Scientist: What surface does the binder cover on this bacterial glutaredoxin?

Target: MTDPRPLLPEDKRTPSATEAMKGFHRDIVDQVRAAVEKDAVVVVGMAQNPVVKRVRQTLEQANIPFTYLEYGSYFGMWKQRLAIKLWSGWPTFPQVFVRGVLVGGFDDTRKALEDGSFKKLLGS

Starting binder: GAEEAYERNVEIFRRRFSRAGSLEELREAARAIKRAFADIIEGVDAELGEELSELELDELYERMALAFFRLYGERERALNQ

Colleague: A patch of loops and helices, including the target's P50, V51, Y74, F75 and W78, with charged K53 and R54 nearby. The binder's second and third helices lie across it. All structures and binding effects here are model predictions, so experiments could show something different.

Scientist: What comes of L to M at position 57 and E to D at 62, in the binder's third helix?

Colleague: Predicted binding is weaker. M57 loses leucine's faint contact with the target's V51 and R54, and the shorter D62 leaves target W78, only grazing Y74. Either could be responsible.

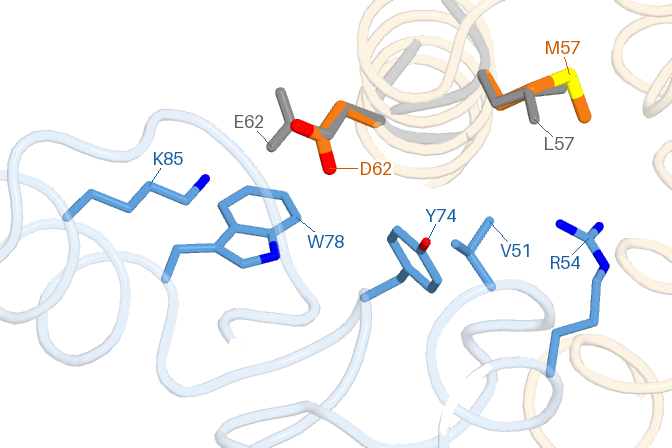
L to M at 57 and E to D at 62 near target V51, R54 and W78, with old side chains gray, new ones orange and target residues blue. Here and below, any dashes link polar atoms that lie close in one sampled model; only those that persist from model to model count as bonds in the text.

Scientist: And A to L at position 5, in the first helix, with F to I at 37, in the second?

Colleague: A large predicted loss. Position 5 has no lasting target contact either way. I37 keeps target F75 but trades Y74 for Q48. Losing an aromatic ring may hurt, though the changes aren't separated.

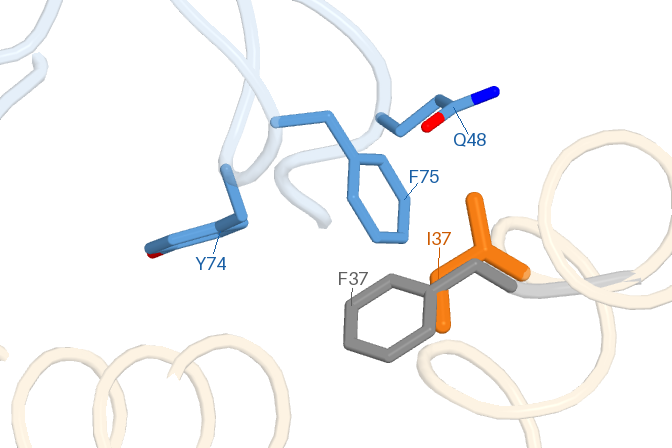
F to I at 37, with target Q48, Y74 and F75.

Scientist: What about E to N at position 54 and F to Y at 69, both in the third helix?

Colleague: Predicted affinity decreases sharply. Binder E54 rests against the target's V51, G105 and F106 and hydrogen-bonds to the backbone of F106 and D107, while N54 merely touches D107. Y69 keeps target F75 and adds a bond to its backbone, so I suspect position 54.

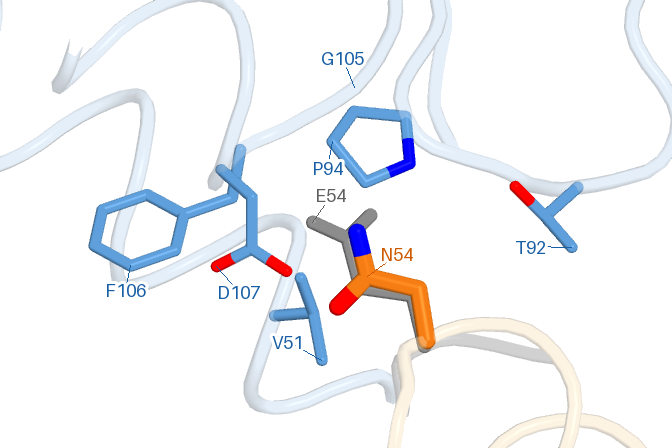
E to N at 54, with target V51, G105, F106 and D107.

Scientist: Next is A to E at position 46, in the second helix.

Colleague: That is predicted to be harmless, with no real gain. Neither residue holds a contact with the target. The starting design stays.

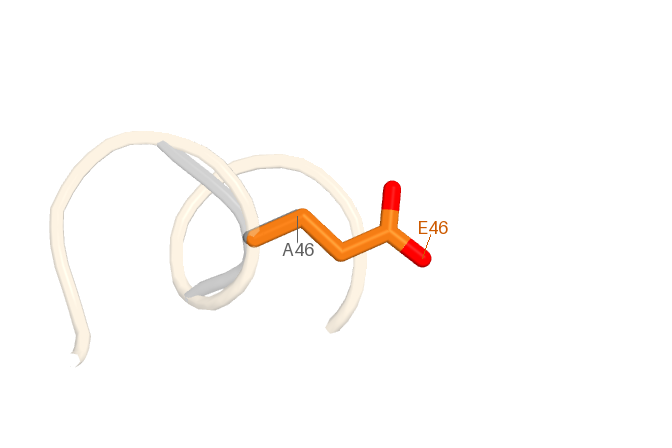
A to E at 46, with no target residue close enough to draw.

Scientist: How does Y to F at position 61, in the third helix, fare?

Colleague: Predicted affinity increases, making this the best design so far. Both rings sit against the target's P50 and Y74. Binder D58 now hydrogen-bonds to target Y74 and T92, so removing the hydroxyl may suit a nonpolar spot while freeing room for those bonds.

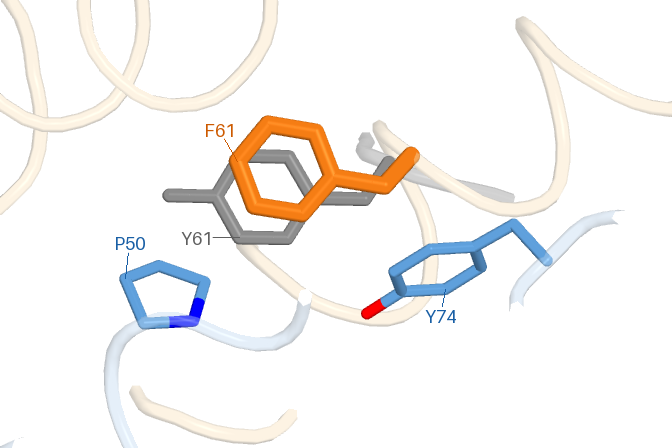
Y to F at 61, with target P50 and Y74.

Scientist: With F61 carried forward, what does A to R at position 65 do?

Colleague: It is predicted to be harmful. Binder A65 fits against the target's Y74 and W78, but arginine keeps only Y74, and binder D58 loses its hydrogen bonds. A long, charged side chain probably crowds this spot.

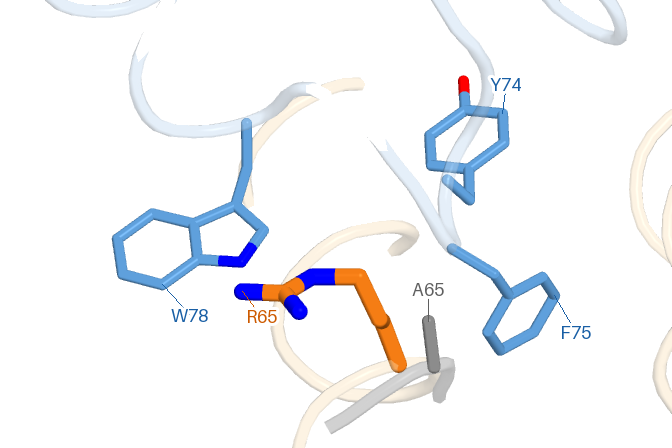
A to R at 65, with target Y74, F75 and W78.

Scientist: And D to F at position 45, in the second helix?

Colleague: The design is less likely to bind, by the model. Aspartate touches target P50 and forms a salt bridge with R54. Phenylalanine covers P50, V51 and R54, but the extra packing apparently cannot replace the charge pair.

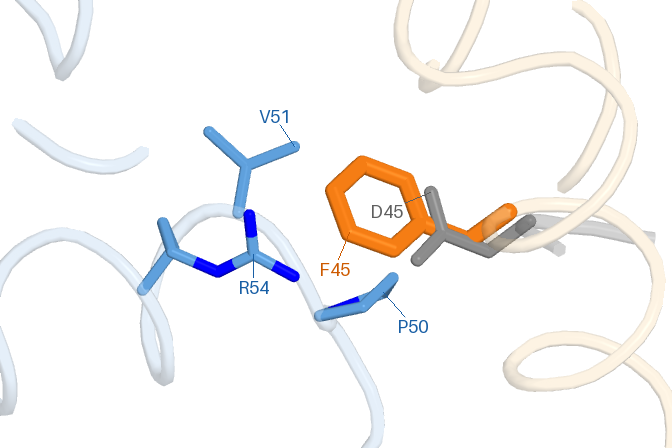
D to F at 45, with target P50, V51 and R54.

Scientist: What about E to F at position 54?

Colleague: Predicted binding is much weaker. The ring lies against the target's V51, R54 and F106 but cannot make glutamate's backbone hydrogen bonds. In this pose those seem valuable, even with the like-charged target D107 nearby.

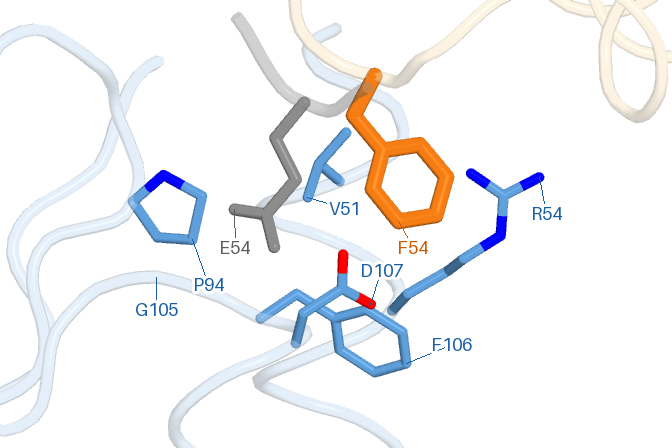
E to F at 54, with target V51, R54, F106 and D107.

Scientist: Now G to I at position 49, in the second helix, with F to W at 61?

Colleague: A predicted loss. I49 just brushes target R54, where glycine had no contact. W61 adds target V51 to P50 and Y74, but binder D58 loses its bond to target T92 and binder E62 leaves W78. The bigger ring may displace its neighbours.

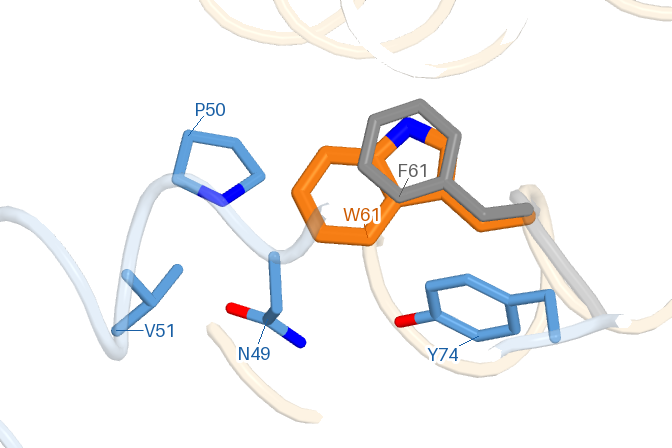
F to W at 61, with target P50, V51 and Y74.

Scientist: How about K to S at position 34, in the second helix, with E to R at 62?

Colleague: Predicted affinity decreases. S34 still touches target F75. In the best design so far, binder E62 contacts the target's Y74 and W78 and pairs with K85. Arginine keeps only Y74, and its charge plausibly suits that lysine poorly.

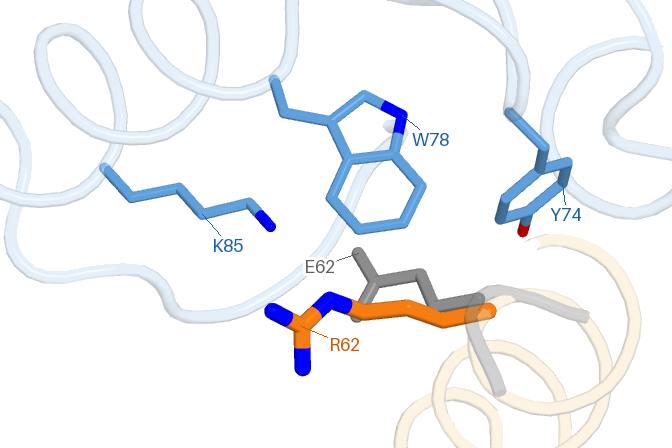
E to R at 62, with target Y74, W78 and K85.

Scientist: And F to L at position 61 with E to H at 62?

Colleague: The pair is predicted to be harmful. L61 retains the target's P50 and Y74. H62 keeps Y74 and W78 and adds M46, but lacks the K85 salt bridge. That loss or the missing ring at 61 could explain it.

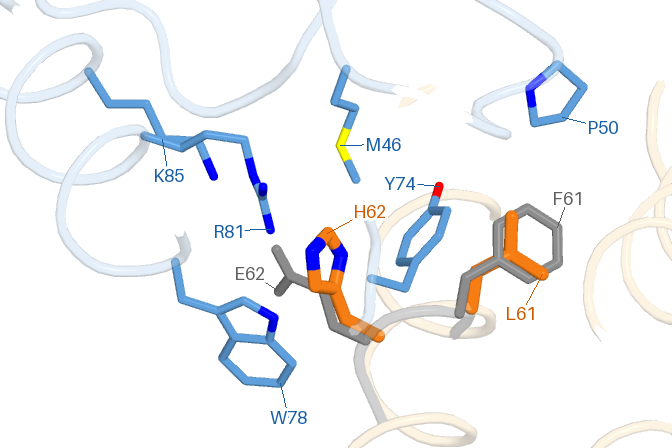
F to L at 61 and E to H at 62, with target P50, Y74, W78 and K85.

Scientist: What does L to P at position 57 bring?

Colleague: A large predicted loss. Proline meets the target's N49, P50 and V51, where leucine hardly touched the surface. But it tends to distort helices, which may be why binder E54 loses V51, G105 and its bond to the F106 backbone.

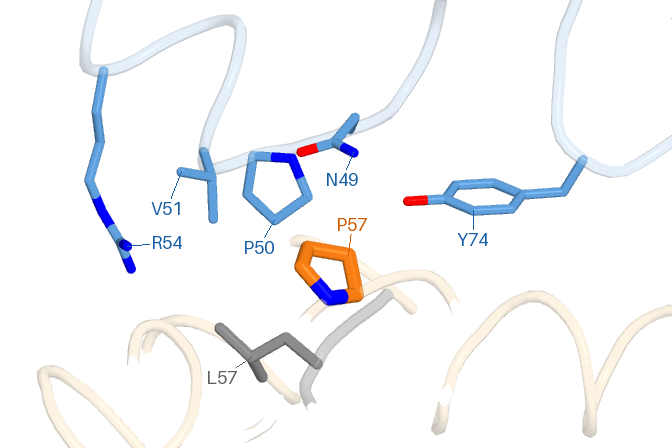
L to P at 57, with target N49, P50 and V51.

Scientist: Then F to E at position 37 together with E to F at 54?

Colleague: Predicted binding is about unchanged, so neither change is kept. The pose shifts. E37 adds hydrogen bonds to target S73 and the backbone of Y74 and F75, while F54 lies against P50, V51, R54 and F106, and binder D45 loses its salt bridge. The new bonds may offset the cost F54 carries alone.

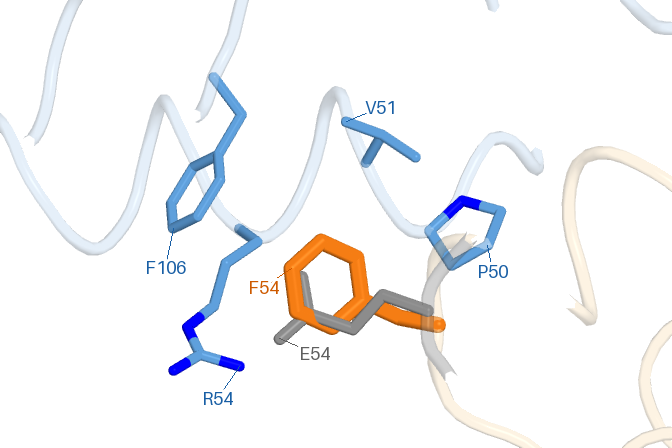
E to F at 54, with the old binder laid onto the new pose, beside target P50, V51, R54 and F106.

Scientist: What about E to G at position 54 and E to L at 62?

Colleague: Predicted affinity drops steeply. G54 only skims target V51, and L62 only skims Y74. The backbone bonds and the K85 salt bridge vanish together, so their shares are unclear.

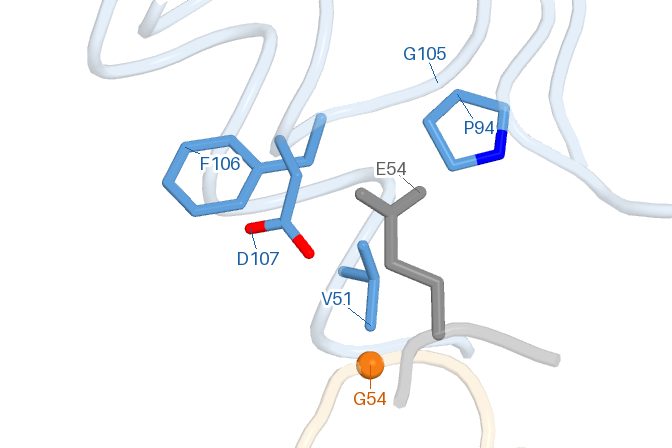
E to G at 54, with target V51, G105, F106 and D107.

Scientist: And E to Y at position 62 alone?

Colleague: By the model, the design is far less likely to bind. Tyrosine keeps the target's Y74 and W78 and hydrogen-bonds to R81, but the K85 salt bridge goes, as does binder D58's bond to target T92. Packing seems a poor substitute for the acid here.

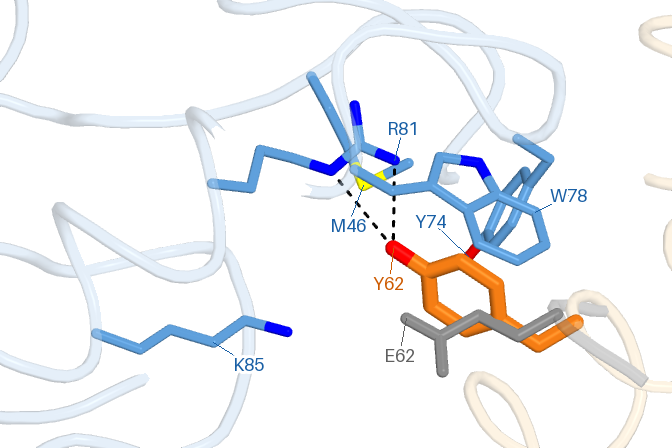
E to Y at 62, with target Y74, W78, R81 and K85.

Scientist: Next, L to H at position 55, in the third helix, with F to L at 61?

Colleague: Predicted binding is weaker. Histidine trades target P91 for W90 and T92, hydrogen-bonding to T92 while binder D58 loses its own bond there. L61 keeps the same partners as phenylalanine. Both rounds with L61 show predicted losses, though neither isolates it.

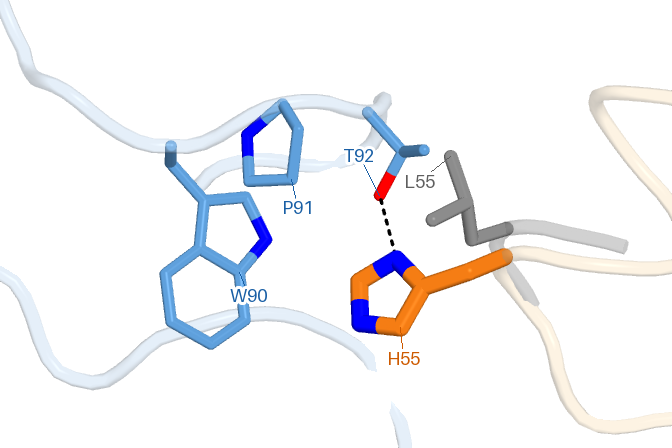
L to H at 55, with target W90, P91 and T92.

Scientist: How do I to L at position 41, in the second helix, and D to E at 58, in the third, fare?

Colleague: A predicted gain, and both join the best design so far. L41 keeps the target's P50 and Y74. The longer E58 exchanges hydrogen bonds to Y74 and T92 for a K85 salt bridge, and rests on T92. Binder K34, F37 and A38 also gain contact with target Q48. The charge pair may help, but the credit can't be divided.

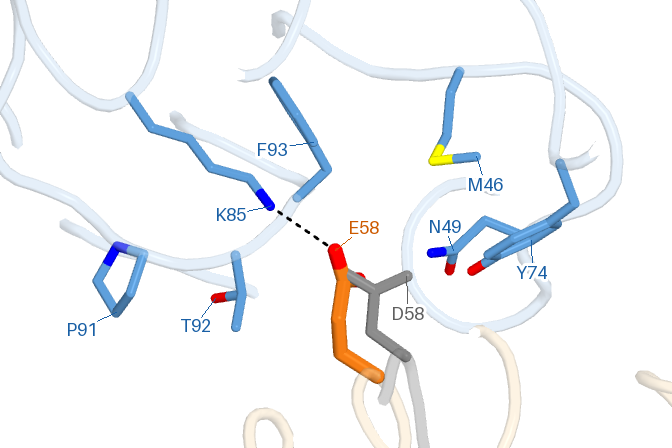
D to E at 58, with target Y74, K85 and T92.

Scientist: From there, what about D to A at position 45 and F to R at 61?

Colleague: They are predicted to be very harmful. A45 loses the bridge to target R54 and scarcely reaches P50. R61 hydrogen-bonds to target Y74 but leaves P50, and binder E54 loses part of its hold. Both the missing acid and a charge in a nonpolar spot could contribute.

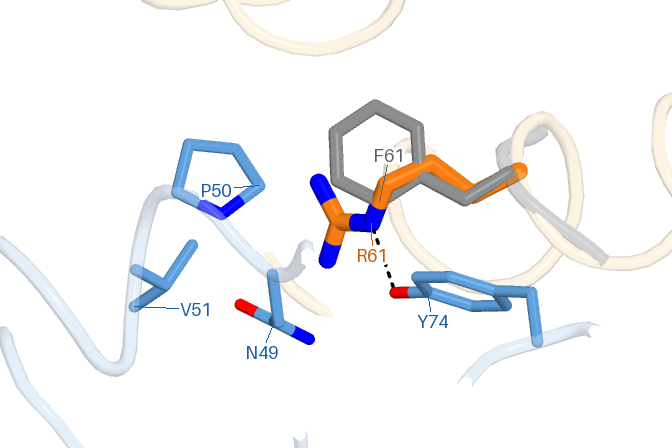
F to R at 61, with target P50 and Y74.

Scientist: Which design comes out best overall?

Colleague: The one with L41, E58 and F61. Its predicted binding is stronger than at the start, with a confidently modelled interface.

Final binder: GAEEAYERNVEIFRRRFSRAGSLEELREAARAIKRAFADILEGVDAELGEELSELELEELFERMALAFFRLYGERERALNQ

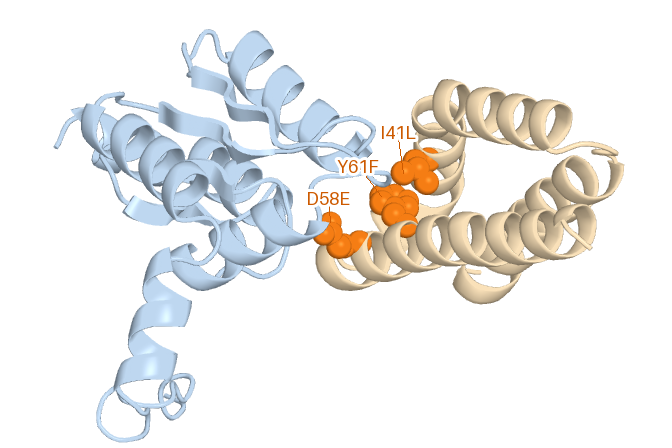
The final complex, with the target pale blue, the binder pale orange and side chains that differ from the start as orange spheres.

Scientist: So what does this target want from a binder?

Colleague: The predictions favor a nonpolar centre bordered by acids. Binder L41 and F61 cover the target's P50 and Y74, with phenylalanine preferred to tyrosine at 61. Binder F37, F68 and F69 meet target F75, and a small A65 fits beside W78.

Around these, binder E42 pairs with target K53, D45 with R54, and E58 and E62 with K85, while E54 bonds to the backbone of F106 and D107. The predictions argue against replacing the acids at 45 or 62, and against replacing E54, except alongside E37 in a shifted pose. They also disfavor arginine at 65 and proline at 57, even though the proline adds contacts of its own.